Mutating a helical minibinder against an IrrE N-terminal-like domain

The target is an IrrE N-terminal-like domain-containing protein from Eubacteriales, and the sequence used here may be just one domain of it.

Target sequence: MRDNPIQEKCVLAHEIGHILFPPRPGHARYHSRGFHDLEFNERSTTKATVAQDERLAQDWAITVLMSNVEFNRIMEQEEKMSIPKIAEYFEVEQSFVKDRIAYYRRKEEAAGRKVLRWRDLIKKV

The binder is a 65-residue minibinder that meets the target with two helices.

Starting design: SKEARKEMRRLFDSALDVARRYKEKWIEEGGSEEAREELIEKVTKVAEKAIEEAQRIIREEKEKQ

The two are predicted to dock like this:
Amino acid sequence: MRDNPIQEKCVLAHEIGHILFPPRPGHARYHSRGFHDLEFNERSTTKATVAQDERLAQDWAITVLMSNVEFNRIMEQEEKMSIPKIAEYFEVEQSFVKDRIAYYRRKEEAAGRKVLRWRDLIKKV
Amino acid sequence: SKEARKEMRRLFDSALDVARRYKEKWIEEGGSEEAREELIEKVTKVAEKAIEEAQRIIREEKEKQ
């Protein structure tokens, strides 16, 4: 078994994110009956809602781990960094860097700025 | 090291417990959307402090090499 404190830091942030952004069942039923009473959440709407809640929790976690000020600077500098180097800089798992880049792209596109490609943001390894 | 892993787990457990207590209080007070923003701010501050300490642990572990 490997000792991996970087992975543990990422797990901590993600778990706190789930405290803030749990799945969105019916509010009264969720609060009073727990998870076993999810009958209206088991339909196609439930699947879409669970995916959105997971993204919200992860989006919160990655922005806490990798601040907007520093991450936007890295995305916008002329000399691009590879994902492993970005992960080393922030001391996070590479998968969290990928999620953070996806978050950055979504925010730039929502603001009406250029549609960004991965090759424009990171150095390939 | 085992000591860094134990310190990290104690940090995790403490931060998660504090975050859960804030959420429980928010629920007890009615769970309003306005108060939810305050909940998020309070939990974010706990997380930022815990993450800074986690980063210190990681840096100190690297320097033991």

The target's site is mostly helical. It has a nonpolar stretch formed by Leu12, Ile16, Ile19, Leu20, Phe21, Trp60, Val64 and Leu65, along with Pro5 and charged residues including Asp3, Glu8, Lys9, Glu15 and Glu91. Every structure and binding effect described here is computed, and none is measured. Each round makes a mutation in the running best, initially the starting design.

Round 1 puts tyrosine in place of the binder's Lys23, which lies against target Ile19 and hydrogen-bonds to its backbone. Benchmarked against the running best, the variant ranks lower for predicted binding. The ring still touches Ile19, but the hydrogen bond is gone, which probably accounts for the drop. Lysine stays.

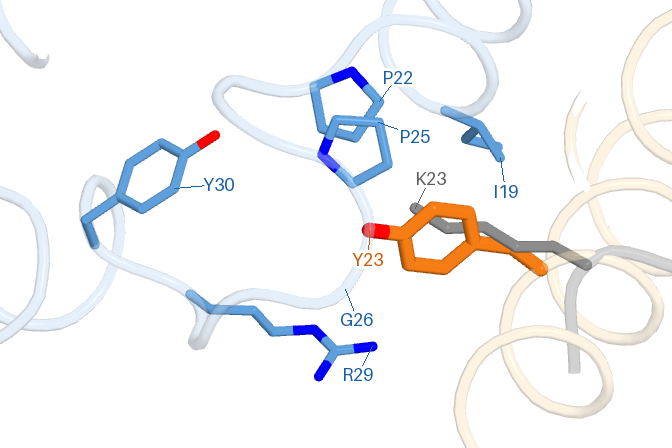
Tyrosine (orange) in place of binder Lys23 (gray), with target residues in blue, including Ile19, Pro22 and Pro25. Dashes in these pictures mark polar contacts in a single prediction; only those that persist from model to model count as bonds in the text.

Round 2 tries glutamate in place of the binder's Gln55, which rests on target Lys9. The model estimates that binding hardly changes. Glutamate forms a salt bridge with Lys9 but also sits near the target's negative Glu91, so attraction and repulsion may cancel. Glutamine is retained.

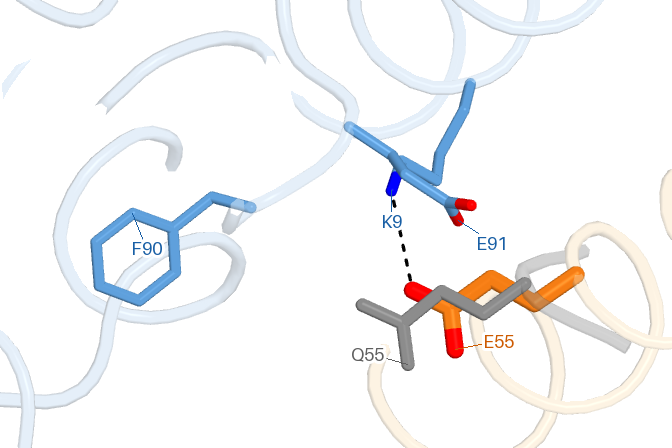
Glutamate in place of binder Gln55, with target Lys9, Phe90 and Glu91.

Round 3 places isoleucine at the binder's Thr44, a hydrogen-bonding partner of target Trp60. The mutation greatly weakens predicted affinity, and no reliable binding pose emerges. Isoleucine keeps threonine's branched shape but is larger and has no hydroxyl, so a lost hydrogen bond, crowding or both could be responsible. Threonine stays.

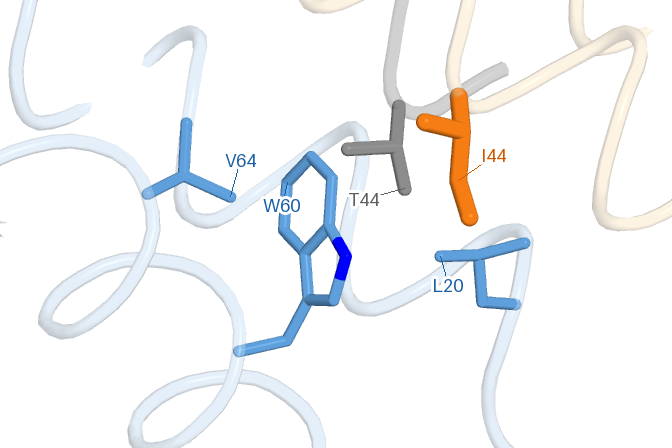
Isoleucine in place of binder Thr44, with target Leu20, Trp60 and Val64.

Round 4 has methionine in place of the binder's Ile40, which sits against target Leu20 and Phe21. Computed affinity stays roughly level with the running best. Methionine covers the same residues, suggesting that a flexible nonpolar chain serves here about as well as a branched one. The mutation is not carried forward.

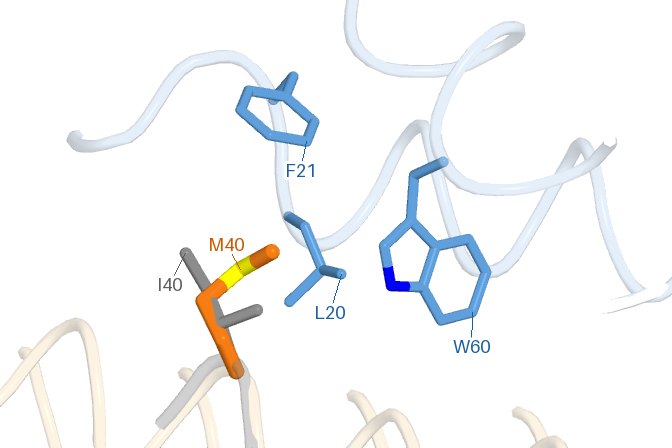
Methionine in place of binder Ile40, with target Leu20, Phe21 and Trp60.

Round 5 puts lysine in place of the binder's Ile58, which touches target Pro5, Ile6 and Lys9. The modelled interface binds worse. Lysine turns to target Glu91 for a salt bridge and leaves the old partners behind. The whole pose shifts, and binder Met8 comes away from target Pro5 and Glu8. The new charge pairing apparently cannot repay the lost packing, and isoleucine remains.

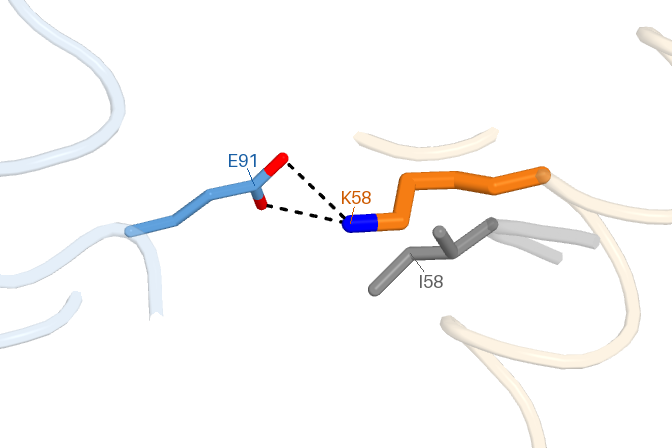
Lysine in place of binder Ile58, with target Glu91 and the old binder laid onto the new pose.

Round 6 tries methionine in place of the binder's Arg36, which hydrogen-bonds to the backbone of target Leu20 and leans on Phe21. The variant ranks about equally for predicted binding, although methionine only grazes those residues. Either the arginine contributes little, or a salt bridge that appears between binder Arg9 and target Glu8 compensates. The running best is unchanged.

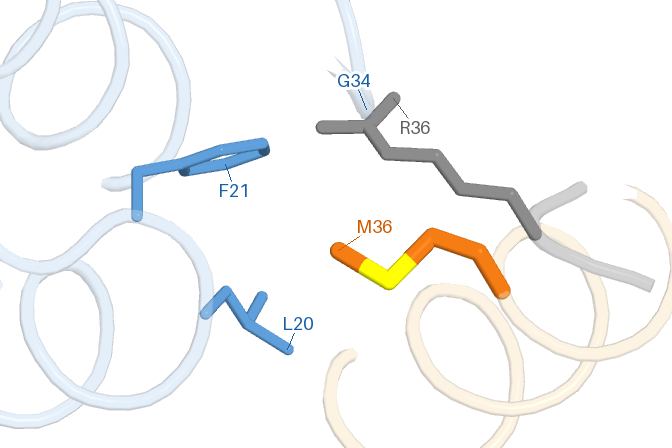
Methionine in place of binder Arg36, with target Leu20, Phe21 and Gly34.

Round 7 puts tyrosine in place of the binder's Phe12, whose ring lies on target Leu12. The model estimates that this boosts binding. Tyrosine keeps Leu12 and also reaches target Glu8 and Lys9. Meanwhile, binder Ile51 trades target Val64 and Leu65 for Lys9, which binder Ala54 no longer touches. A ring with a polar tip plausibly suits this border between nonpolar and charged surface, although no new hydrogen bond is seen. The variant becomes the running best.

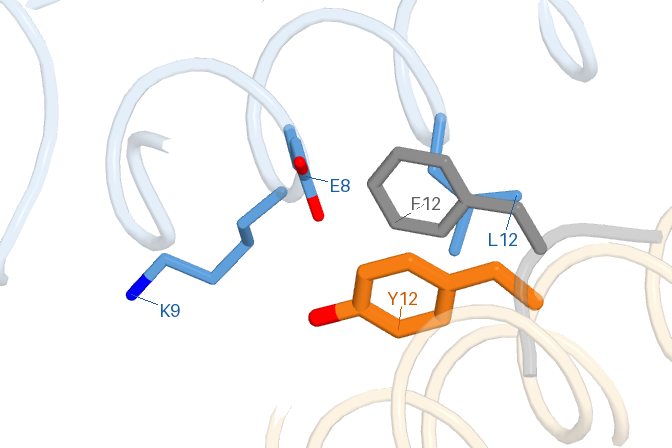
Tyrosine in place of binder Phe12, with target Glu8, Lys9 and Leu12.

Round 8 has lysine in place of the binder's Arg20, which rests against target Ile19. Predicted affinity is left much as it is. Lysine makes the same contact, probably because both residues offer a long hydrocarbon stem. Arginine is kept.

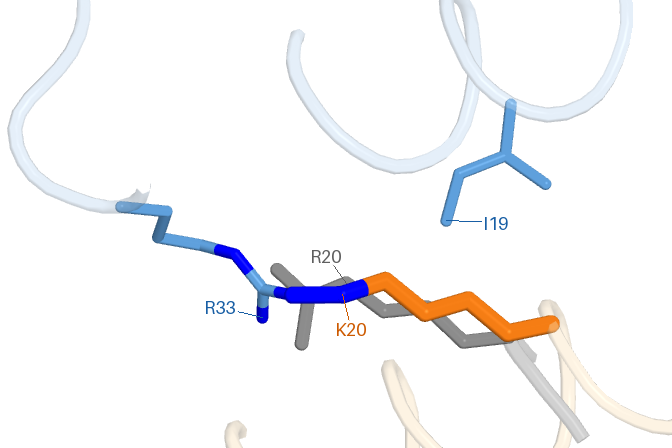
Lysine in place of binder Arg20, with target Ile19 and Arg33.

Round 9 tries arginine in place of the binder's Lys23, the residue that touches target Ile19 and bonds to its backbone. Expected affinity stays about level. Arginine preserves both interactions and adds contact with target Pro22. Set beside the tyrosine result, this suggests that a flexible donor able to reach the backbone is what matters. Lysine stays.

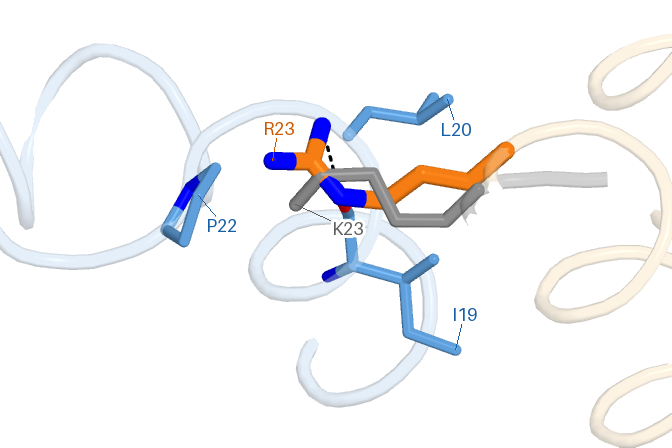
Arginine in place of binder Lys23, with target Ile19, Leu20 and Pro22.

Round 10 puts lysine in place of the binder's Arg9, which only brushes target Glu8. The interface is predicted to bind worse. Lysine finds no lasting partner, and binder Met8 also loses touch with Glu8. Arginine's longer reach may help near this acidic residue, but so faint a contact does not fully explain the result. Arginine remains.

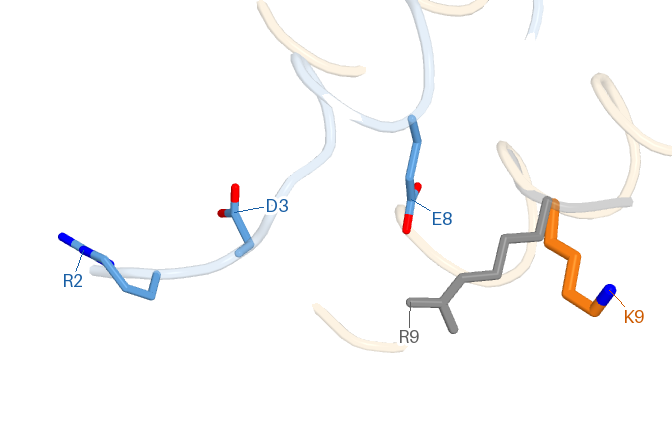
Lysine in place of binder Arg9, with target Arg2, Asp3 and Glu8.

Round 11 tries threonine in place of the binder's Leu16, which fits against target Leu12 and Glu15. Against the running best, it ranks lower for computed binding. Threonine scarcely reaches target Leu12, Ile16 and Ile19, and binder Tyr12 moves from target Glu8 and Lys9 toward Glu15. The shorter, more polar side chain likely underfills this space. Leucine is retained.

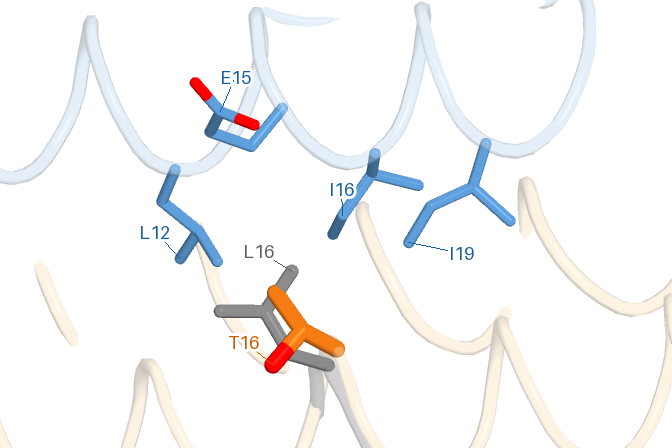
Threonine in place of binder Leu16, with target Leu12, Glu15, Ile16 and Ile19.

Round 12 puts leucine in place of the binder's Thr44, which hydrogen-bonds to target Trp60. The model estimates that binding is sharply diminished, and it cannot settle on a dependable pose. Two differently shaped nonpolar residues have now had the same effect, pointing to a need for the hydroxyl, small size or both. Threonine stays.

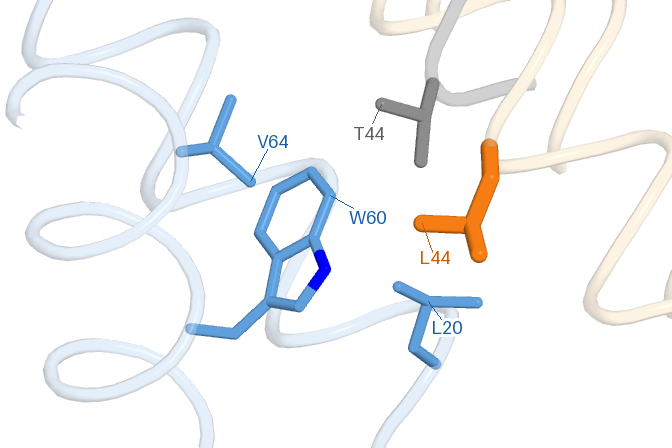
Leucine in place of binder Thr44, with target Leu20, Trp60 and Val64.

Round 13 has arginine in place of the binder's Met8, which contacts target Pro5 and Glu8. The mutation improves predicted affinity. Arginine gives up Pro5 and forms salt bridges with target Asp3 and Glu8, while binder Ile40 loses contact with target Leu20. A long, positive side chain seems to match this acidic patch better than a neutral one. The variant, now carrying Arg8 and Tyr12, becomes the running best.

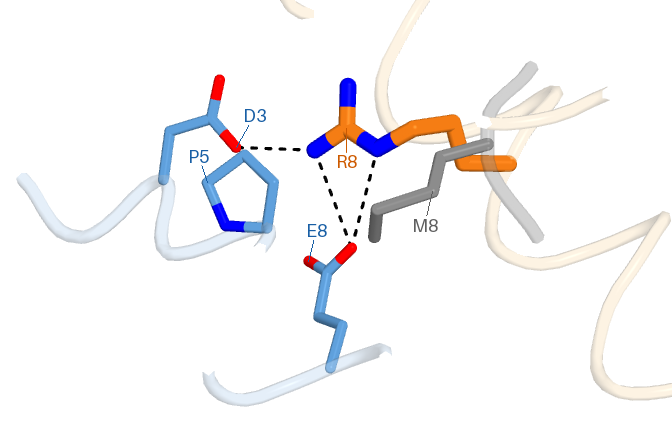
Arginine in place of binder Met8, with target Asp3, Pro5 and Glu8.

Round 14 returns to glutamate in place of the binder's Gln55, which by now only skims target Lys9 and Glu91. Modelled affinity holds about level. The salt bridge to Lys9 again comes with a like charge close to Glu91, consistent with the earlier trade-off. Glutamine is kept.

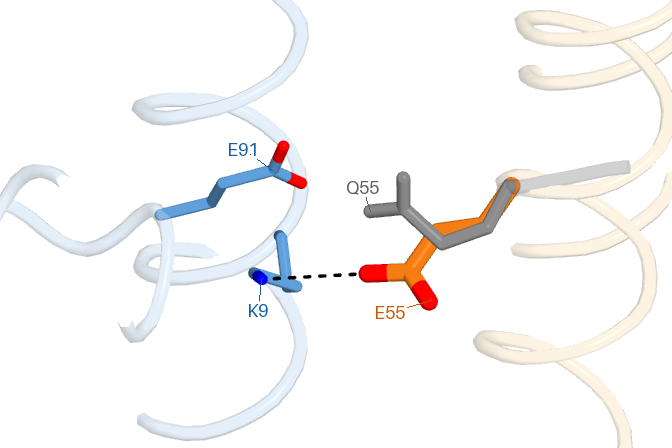
Glutamate in place of binder Gln55, with target Lys9 and Glu91.

Round 15 puts isoleucine in place of the binder's Leu16, still seated on target Leu12 and Glu15. The modelled interface binds much the same. Isoleucine keeps both contacts and adds the target's Ile16. Since it branches near the backbone as threonine does, threonine's drop more likely reflects size or polarity than branching. Leucine remains.

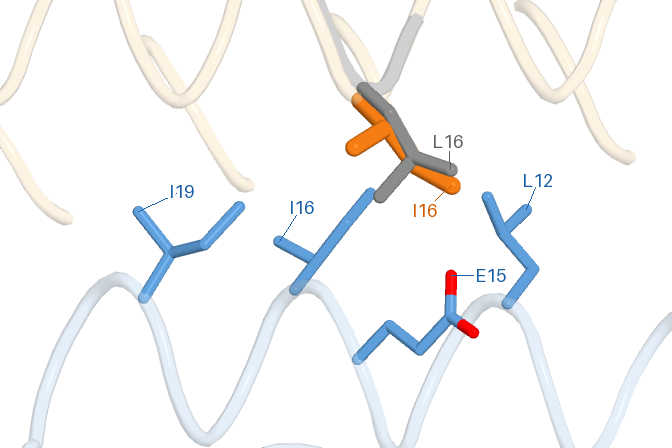
Isoleucine in place of binder Leu16, with target Leu12, Glu15, Ile16 and Ile19.

Round 16 tries arginine in place of the binder's Lys62, which formed a salt bridge with target Glu91 at the start but now has no consistent partner. The variant ranks about equally for predicted binding. Arginine only just reaches Glu91, probably too loosely to matter, and is not adopted.

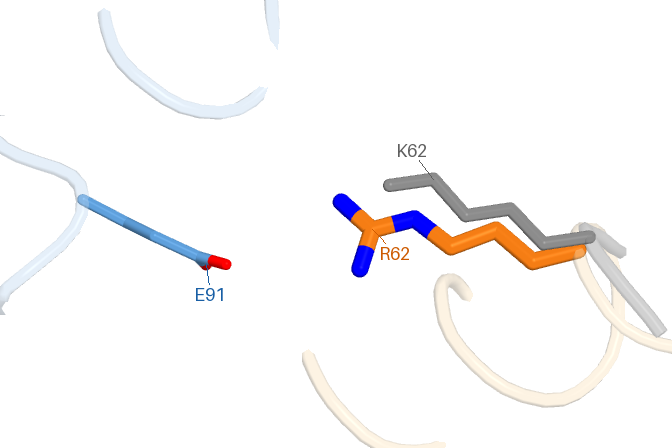
Arginine in place of binder Lys62, with target Glu91.

Round 17 revisits arginine in place of the binder's Lys23, still touching target Ile19 and bonded to its backbone. The model estimates no real change in binding. Arginine again holds the hydrogen bond and reaches target Pro22, so the two basic residues look interchangeable here. Lysine stays.

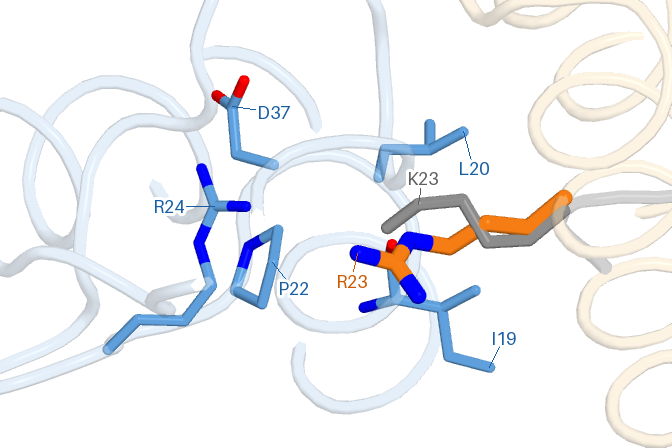
Arginine in place of binder Lys23, with target residues including Ile19, Leu20 and Pro22.

Round 18 puts glutamate in place of the binder's Leu39, which lies against target Leu20. The mutation weakens predicted affinity. Glutamate makes no stable contact, and although binder Tyr22 and Ile40 now touch Leu20, binder Lys23 loses its hydrogen bond and Arg20 leaves target Ile19. A charge probably suits this nonpolar spot poorly and unsettles its neighbors. Leucine is retained.

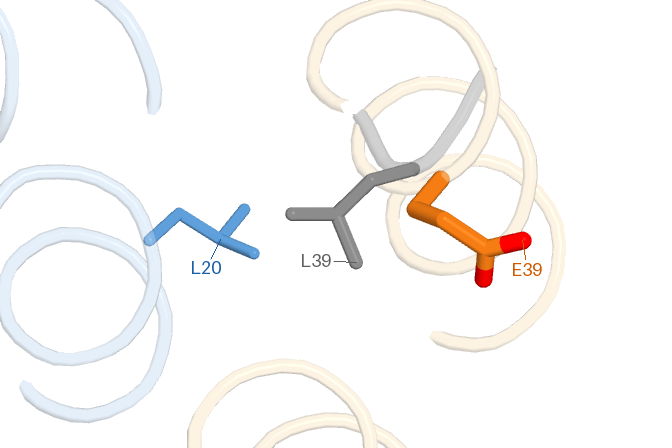
Glutamate in place of binder Leu39, with target Leu20.

The best design overall is the one from round 13, with arginine in place of Met8 and tyrosine in place of Phe12. Its predicted binding is far better than that of the starting design, and its interface is modelled with confidence.

Final design: SKEARKERRRLYDSALDVARRYKEKWIEEGGSEEAREELIEKVTKVAEKAIEEAQRIIREEKEKQ

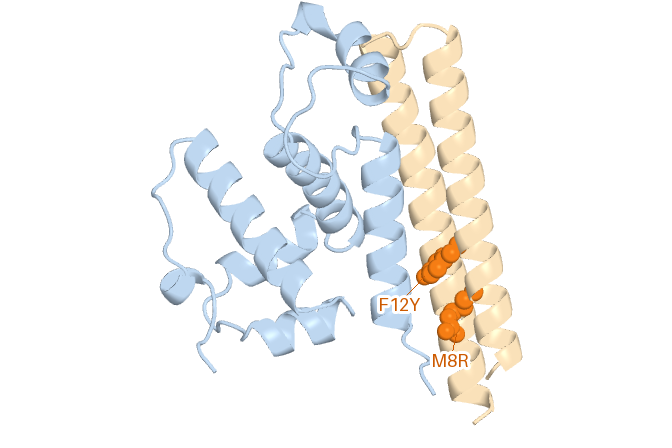
The final complex, with the target in pale blue, the binder in pale orange and the side chains that differ from the start as orange spheres.

For this target, the predictions favor nonpolar packing supported by well-placed polar groups. On the binder's first helix, they favor arginine at 8 to bridge target Asp3 and Glu8, arginine over lysine at 9, and tyrosine at 12 to span target Glu8, Lys9 and Leu12. Binder position 16 does best with leucine or isoleucine, while 20 and 23 take lysine or arginine against target Ile19, with 23 bonding to its backbone.

On the second helix, the predictions most strongly favor keeping threonine at 44, hydrogen-bonded to target Trp60. They also favor nonpolar side chains at binder positions 39 and 58, facing target Leu20 and Pro5 respectively. Binder positions 36, 40, 55 and 62 tolerate the replacements tried, without a predicted gain. The changes to avoid in the binder are larger nonpolar residues at 44, a small polar residue at 16, tyrosine at 23, and a charge in place of nonpolar packing at 39 or 58, even when, as at 58, it brings a salt bridge.